Engineer: The target is bacterial adenylate kinase: MIIVLFGAPGVGKGTQAAILAEKLNIAHLSTGDAFRAAIKNATPVGVLAKSYVDAGALVPDDVVARIVEETMEAPSFANGCILDGFPRTRAQADALQQLLAAKGLAVTCVVNLNVDDETIIHRLLARGREDDKEDIIRYRLDVYNKETAPLLEFYDGAGLLTSVDGLGTVEDVNERILAAIAVRQ

The starting design is a 91-residue minibinder: SDYEDILEFLDKAMKILIELFKIIKNNKADEEAKEYLYKFAKQFFNFLEDDDDDDDDDDDDHSHHDDDEEFYKSLGGKKKQLIEMMMDLEQ

Modelled complex:
């Protein structure tokens, strides 16, 4: 079972990913954690990724995909995973499809947690962290929406995308996600 | 701790970004160089977003430690810096 989870900043994606991983008995693959672990542990791909970062260079999409592939080989991923933060580009989505196909696997479903931008802005303004200024929040959302739109189109065209209303209690949203996943099994 | 590893990684990458940003501004770098630096800054910002629990602490049932509070405060400050650099590079 391979699930891709999308959600704008402030939607509650991380909370839902953790609950889903526990309830479905699958791993949570956070791309940031996988990236840093590969570098810290000096895996072959981690050493390569570090060389790009140390040079002030963009880590290529194929290197990021290889870190994800390396991470997924661990025994804790044997039942599948929730991908959080990957893919972020169309090239990464294509790489994910190829690496899963080589293992006889495919993305089971893609879940998009949907909350309107104004609700997110209100939530983050109430939090009041240094990055929770309205112009900064709107820029974060603009970056996210522009980056994510082509991925949502790609997965919708493949018949894999389900958008879930992200408003409500953690439990309400979790039940909607589980229902969306169940329809595709 | 995992927070200390994340902050150390972040600090190293921020230093590199700040130095490259100064070079771009001081030398009237071409649009290709600005676009490349923007993409690098955005890639790093996305890794930070993966580590940020954007769920408001008021509504979040997940663990709340004193170390967690300090980490998320530092993360917010660094994310603000990155966003400001990204906004400037797009001008």
């Amino acid at each position: 079972m391979i699930i891709v989870l999308f959600g704008a900043p402030g939607v509650g994606k991380g909370t839902q990913a953790a609950i889903l991983a526990e309830k479905l008995n699958i791993a949570h693959l956070s791309t940031g954690d996988a990236f840093r672990a590969a570098i810290k542990n000096a895996t072959p791909v981690g050493v390569l990724a570090k060389s790009y970062v140390d040079a002030g260079a963009l880590v290529p999409d194929d290197v990021v995909a290889r870190i994800v592939e390396e991470t997924m080989e661990a025994p804790s991923f044997a039942n599948g995973c929730i991908l959080d933060g990957f893919p972020r580009t169309r090239a990464q989505a294509d790489a994910l499809q190829q690496l899963l196909a080589a293992k006889g696997l495919a993305v089971t479903c893609v879940v998009n947690l949907n909350v309107d931008d104004e609700t997110i802005i209100h939530r983050l303004l109430a939090r009041g962290r240094e990055d929770d200024k309205e112009d900064i929040i709107r820029y974060r959302l603009d970056v996210y929406n522009k980056e994510t739109a082509p991925l949502l189109e790609f997965y919708d065209g493949a018949g894999l995308l389900t958008s879930v209303d992200g408003l409500g209690t953690v439990e309400d949203v979790n039940e909607r996600i589980l229902a969306a996943i169940a329809v595709r099994q | 701790s995992d927070y200390e590893d994340i902050l150390e990684f972040l600090d190293k990458a921020m230093k590199i970004l700040i130095e490259l940003f100064k070079i771009i501004k001081n030398n009237k770098a071409d649009e290709e160089a600005k676009e490349y630096l923007y993409k690098f800054a955005k890639q790093f910002f996305n890794f930070l977003e993966d580590d940020d629990d954007d769920d408001d602490d008021d509504d979040d049932d997940h663990s709340h430690h004193d170390d967690d509070e300090e980490f998320y405060k530092s993360l917010g400050g660094k994310k603000k810096q990155l966003i400001e650099m990204m906004m400037d590079l797009e001008q």

How does it sit?

Analyst: Every structure and outcome here is computed; none of these binders has been made or tested. Binder helix 1 lies against target Arg36 and Val53, helix 2 runs past target Leu58 and Arg88, and helix 3 covers target Ile136 and Tyr139. An acidic binder loop reaches target Arg127 and Arg129.

Engineer: Taking that as the baseline, does arginine in place of Gly76 strengthen or weaken the complex?

Analyst: It strengthens it, by prediction, and becomes the baseline. Glycine in helix 3 only grazes the target's Arg129 loop, while arginine rests against Arg129 despite their like charges. The pose shifts and binder Phe40 gains target Val53, so the benefit may be indirect.

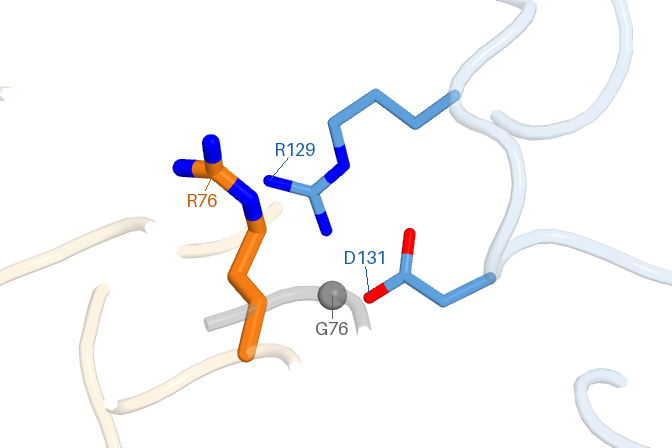
Arginine in place of Gly76 near target Arg129 and Asp131, with the old side chain gray, the new orange and target residues blue. These views use one predicted model apiece and draw its polar contacts as dashes; a bond that most other predictions lack is treated as absent in the text.

Engineer: Gain, loss or no change from leucine in place of Gln43 and isoleucine in place of Leu48?

Analyst: A predicted loss, so the baseline stays. In helix 2, Leu43 reaches target Phe35 and Val64 but cannot keep glutamine's hydrogen bond to the target's Val59 backbone. Position 48 skims target Arg36 either way. Either edit could be responsible.

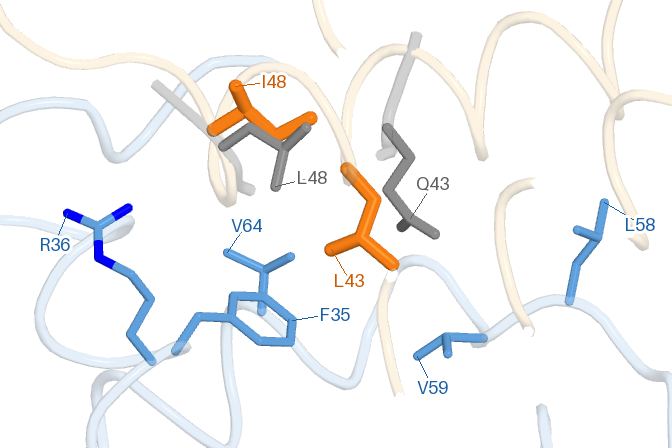
Leucine in place of Gln43 and isoleucine in place of Leu48, near target Phe35, Arg36 and Val59.

Engineer: How does a trial with arginine in place of Lys39, proline in place of Asp51 and leucine in place of Ile83 rank against the baseline?

Analyst: The variant is predicted stronger, and all three carry forward. Position 39 keeps target Leu58, loop position 51 moves from target Gly14 and Thr15 to His28 and Ser30, and position 83 adds target Ile136. Added nonpolar contact may help, but no edit is isolated.

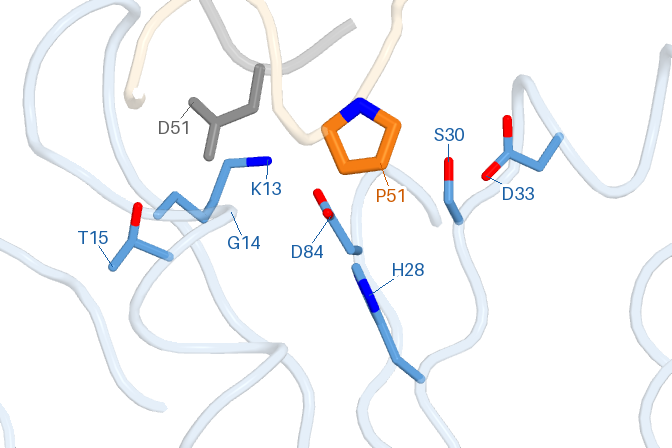
Proline in place of Asp51, near target Gly14, Thr15, His28 and Ser30.

Engineer: Do histidine in place of Tyr36 and glutamate in place of Leu48 strengthen or weaken the complex?

Analyst: They weaken it greatly in the model. Binder position 36 switches its hydrogen bond from the backbone of target Leu58 to that of Gly56. Glu48 leaves target Arg36 for a salt bridge with Arg88, but nears the target's acidic Glu147. The pose shifts, possibly to accommodate that new charge.

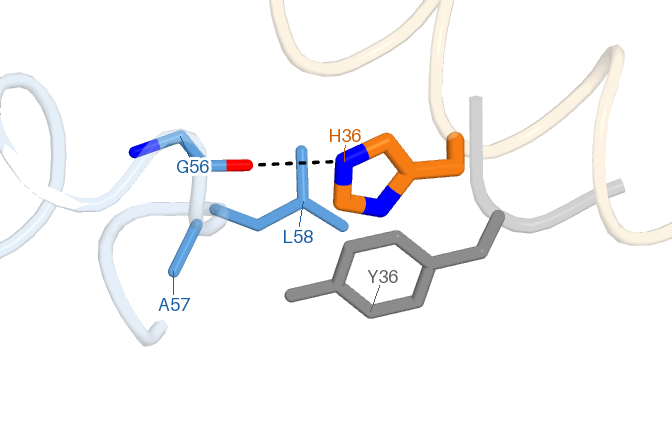
Histidine in place of Tyr36, near target Gly56, Ala57 and Leu58.

Engineer: Gain, loss or no change from glutamine in place of Phe47 and histidine in place of Asp55?

Analyst: A large predicted loss. Phe47 sits among target Phe35, Val59 and Val64, and glutamine loses the valines. In the loop, histidine touches target Thr15 without aspartate's hydrogen bond to its backbone. Both the hydrophobic and the polar loss could matter.

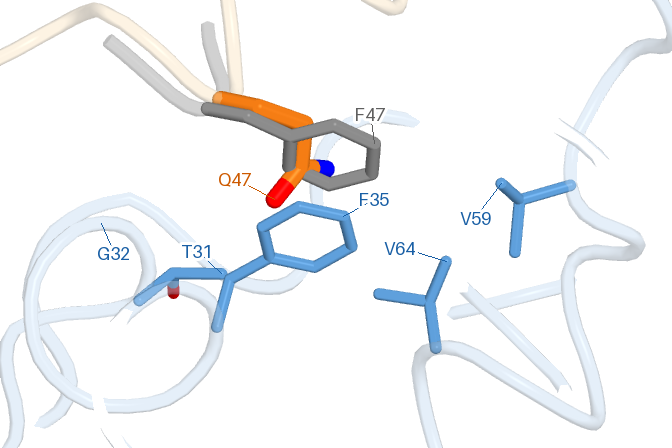
Glutamine in place of Phe47, near target Phe35, Val59 and Val64.

Engineer: Which binds more strongly, the baseline or serine in place of Met87?

Analyst: Neither; they are predicted equivalent, so methionine stays. Serine in helix 3 keeps target Tyr139 but gives up Asp135 and Ile136, suggesting that methionine's extra reach contributes little.

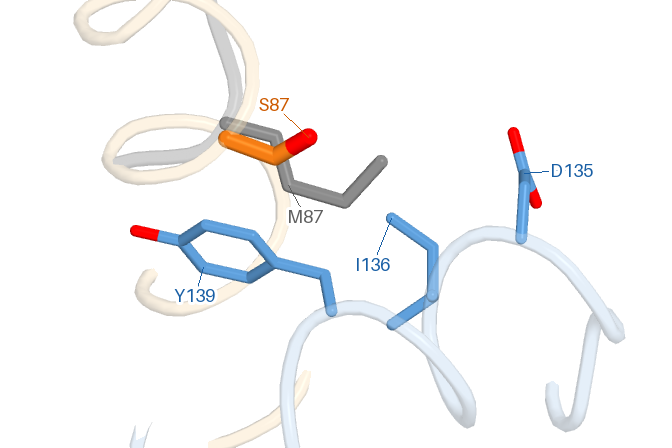
Serine in place of Met87, near target Asp135, Ile136 and Tyr139.

Engineer: Do leucine in place of Lys42 and tyrosine in place of Phe71 strengthen or weaken the complex?

Analyst: They are predicted to strengthen it, and both join the baseline. Leucine keeps lysine's contact with target Val143 and may suit that nonpolar neighbor better. In helix 3, tyrosine hydrogen-bonds to target Arg36, where phenylalanine only leans. The credit cannot be divided.

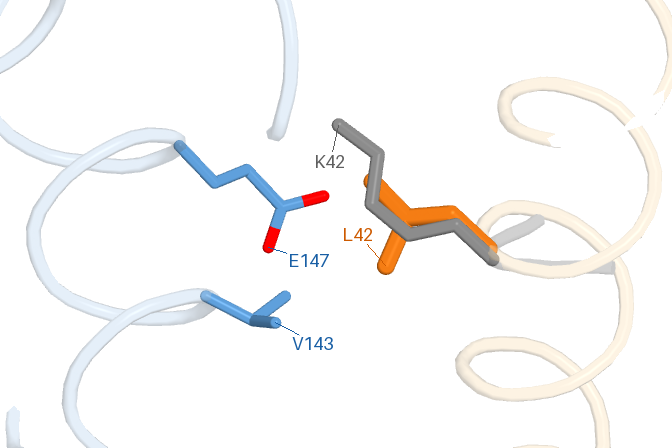
Leucine in place of Lys42, near target Val143 and Glu147.

Engineer: Gain, loss or no change from tyrosine in place of Asn46?

Analyst: No predicted change, so asparagine stays. Tyrosine remains against target Arg88 but drops the hydrogen bonds to it and to target Glu147. New salt bridges, including binder Arg39 with target Glu147, may compensate.

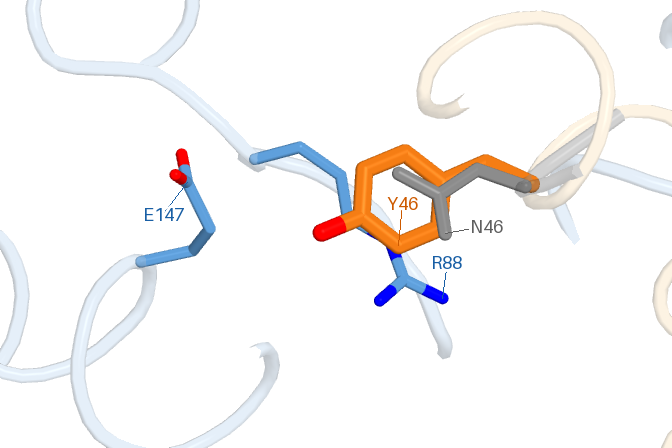
Tyrosine in place of Asn46, near target Arg88 and Glu147.

Engineer: How does lysine in place of Met87 rank against the baseline?

Analyst: They look equivalent in the model, and the baseline holds. Lysine keeps target Tyr139 and trades contact with target Ile136 for a salt bridge to Asp135. A new charge pair need not bring a net benefit.

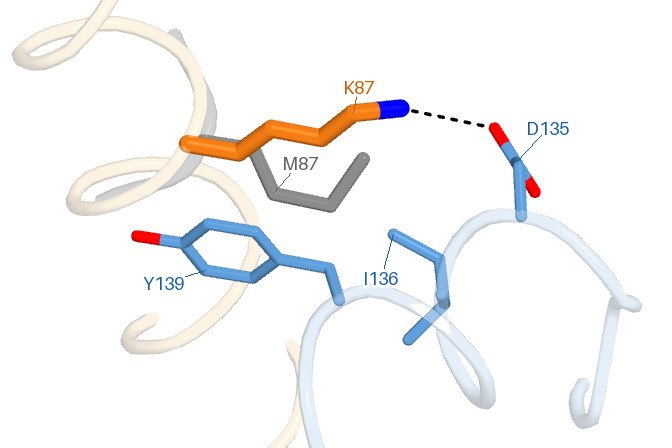
Lysine in place of Met87, near target Asp135, Ile136 and Tyr139.

Engineer: Do serine in place of Asp30 and glutamate in place of Asp59 strengthen or weaken the complex?

Analyst: They are predicted to do neither, and are not kept. Both loop positions lack a lasting target contact before and after.

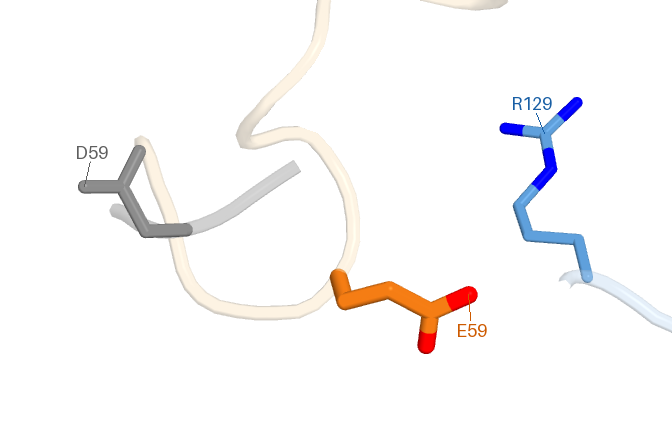
Glutamate in place of Asp59, with target Arg129 and the old binder overlaid on the new pose.

Engineer: Gain, loss or no change from isoleucine in place of Lys79?

Analyst: A large computed loss. Lysine in helix 3 sits near the like-charged target Arg140, while isoleucine has no stable partner, which does not explain the result. Binder Asp53 also loses its bonds to target Arg127 and Arg129, so the cost may arise in the loop.

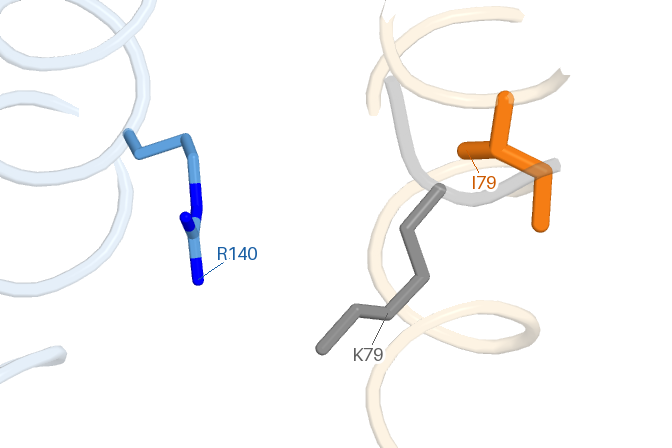
Isoleucine in place of Lys79, with target Arg140.

Engineer: Rank phenylalanine in place of Leu10, arginine in place of Leu20 and tyrosine in place of Asn46, together, against the baseline.

Analyst: They are predicted level, so the baseline stays. In helix 1, faint contacts become Phe10 lying against target Arg36 and Arg20 hydrogen-bonding to the target's Gly56 backbone. Tyr46 again forfeits asparagine's hydrogen bonds, and binder Ile6 loses target Arg36. The changes may cancel.

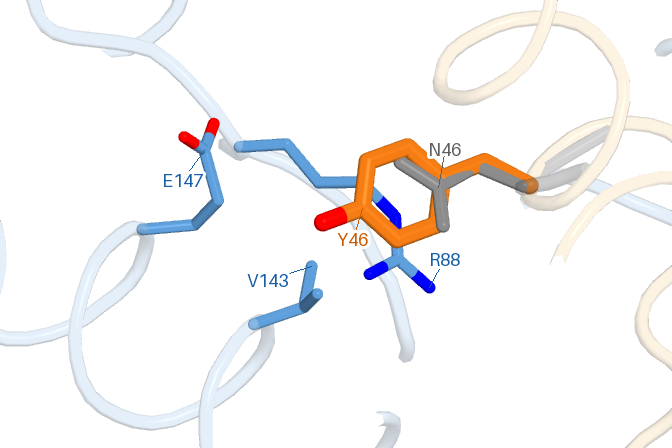
Tyrosine in place of Asn46, near target Arg88, Val143 and Glu147.

Engineer: Does alanine in place of Leu48 strengthen or weaken the complex?

Analyst: It weakens the modelled complex. Both residues merely brush target Arg36, so direct contact offers no explanation. Binder Ile6 and Ile16 lose target Ile39 and Asp54, hinting that leucine helps position the binder's helices.

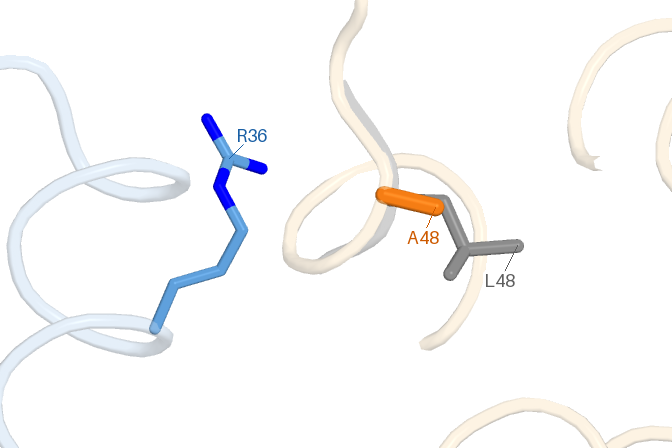
Alanine in place of Leu48, near target Arg36.

Engineer: Gain, loss or no change from tyrosine in place of Asn46 with alanine in place of both Leu48 and Asp60?

Analyst: A predicted loss. Tyr46 exchanges hydrogen bonds for contact with target Thr31 and Val64, position 48 still grazes target Arg36, and loop position 60 stays unengaged. Ala48 is the likeliest cause, given its effect alone.

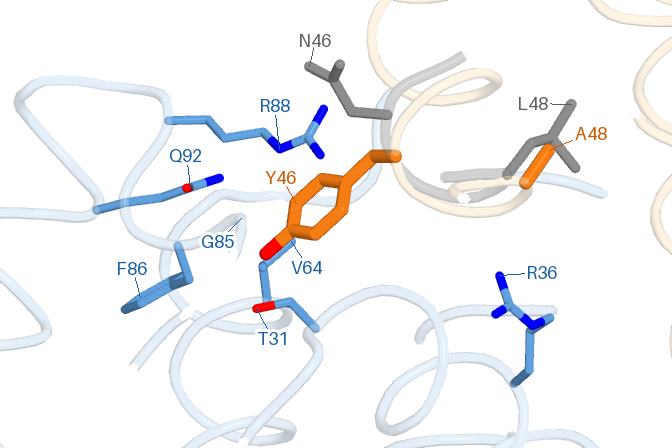
Tyrosine in place of Asn46 and alanine in place of Leu48, near target Thr31, Arg36, Val64 and Arg88.

Engineer: Which binds more strongly, the baseline or threonine in place of Leu75?

Analyst: The baseline, by prediction. Leucine in helix 3 lies against target Arg36, and the shorter, polar threonine loses that contact. Arginine's long stem offers nonpolar surface, which leucine probably uses.

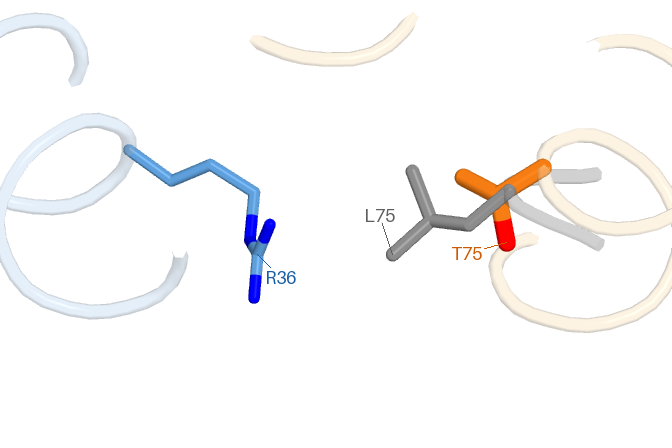
Threonine in place of Leu75, with target Arg36.

Engineer: Do alanine in place of Leu48 and serine in place of Asp52 strengthen or weaken the complex?

Analyst: They are predicted to weaken it. Loop position 52, previously unengaged, gains a backbone hydrogen bond to target Arg127, while position 48 still skims target Arg36. The new bond apparently cannot make up for losing leucine.

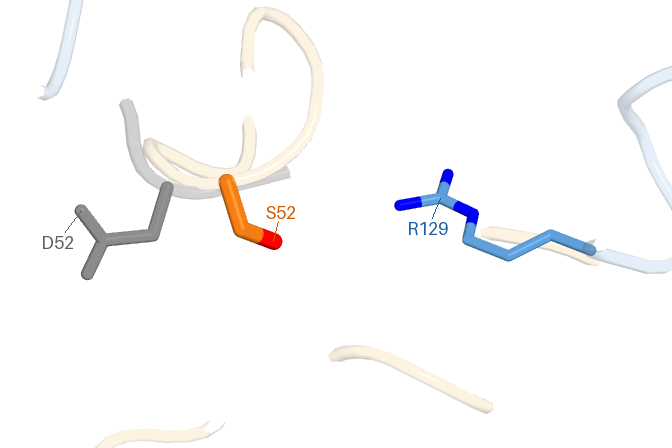
Serine in place of Asp52, with target Arg129.

Engineer: Gain, loss or no change from glutamate in place of Asp59 alone?

Analyst: No computed change, and aspartate stays. The longer side chain keeps the charge and still finds no regular partner on the target.

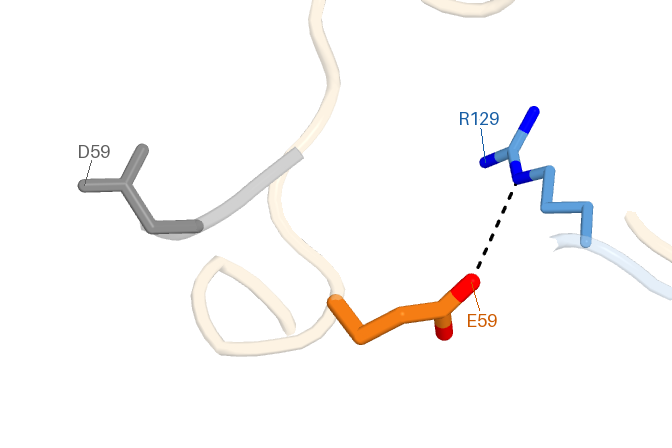
Glutamate in place of Asp59, with target Arg129 and the old binder superposed on the new pose.

Engineer: Rank alanine in place of Leu48 plus lysine in place of Met87 against the baseline.

Analyst: The baseline is predicted far stronger. Position 48 remains marginal at target Arg36. Lys87 keeps only target Tyr139, with neither methionine's other contacts nor its own earlier salt bridge. That may be why the pair fares worse than either edit alone.

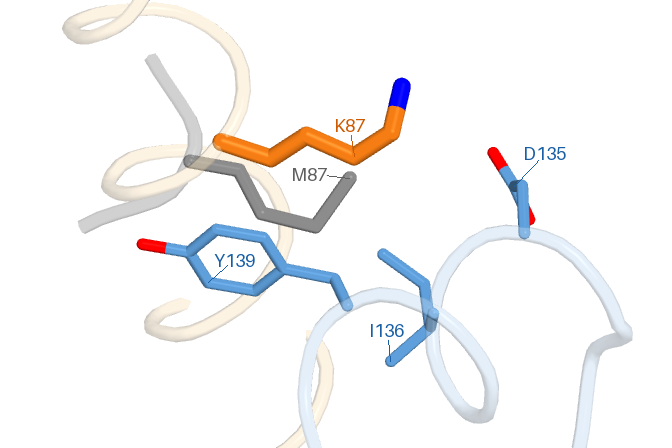
Lysine in place of Met87, with target Asp135, Ile136 and Tyr139.

Engineer: Which design comes out best?

Analyst: The one carrying Arg39, Leu42, Pro51, Tyr71, Arg76 and Leu83. It is predicted to bind far better than the start, with a confidently modelled interface: SDYEDILEFLDKAMKILIELFKIIKNNKADEEAKEYLYRFALQFFNFLEDPDDDDDDDDDDHSHHDDDEEYYKSLRGKKKQLLEMMMDLEQ

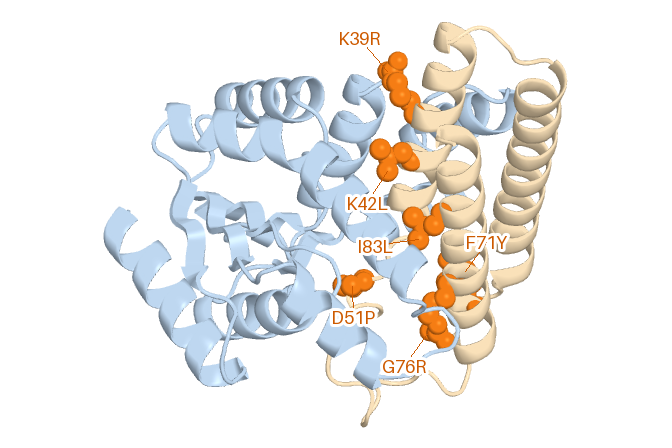
The final complex, with the target pale blue, the binder pale orange and side chains changed from the start as orange spheres.

Engineer: What does this target want from a binder?

Analyst: The predictions favor a helix 2 with large nonpolar side chains: Phe40 at target Val53, Leu42 at target Val143, and Phe47 among target Phe35, Val59 and Val64. Alongside them, binder Tyr36 and Gln43 hydrogen-bond to the target backbone. Helix 3 offers nonpolar Leu83 to target Ile136 and Tyr139, and meets target Arg36 with Leu75 and a hydrogen-bonding Tyr71. Acidic binder Asp53 and Asp54 pair with target Arg129 and Arg140. Much of this is inferred from contacts or grouped edits.

Single edits favor arginine over glycine at binder position 76, and argue against shrinking Leu48 or Leu75 or putting isoleucine in place of Lys79, however dispensable their contacts look. Binder positions 46, 59 and 87 tolerate the individual edits tried without predicted gain, though an edit that is neutral alone may cost in combination.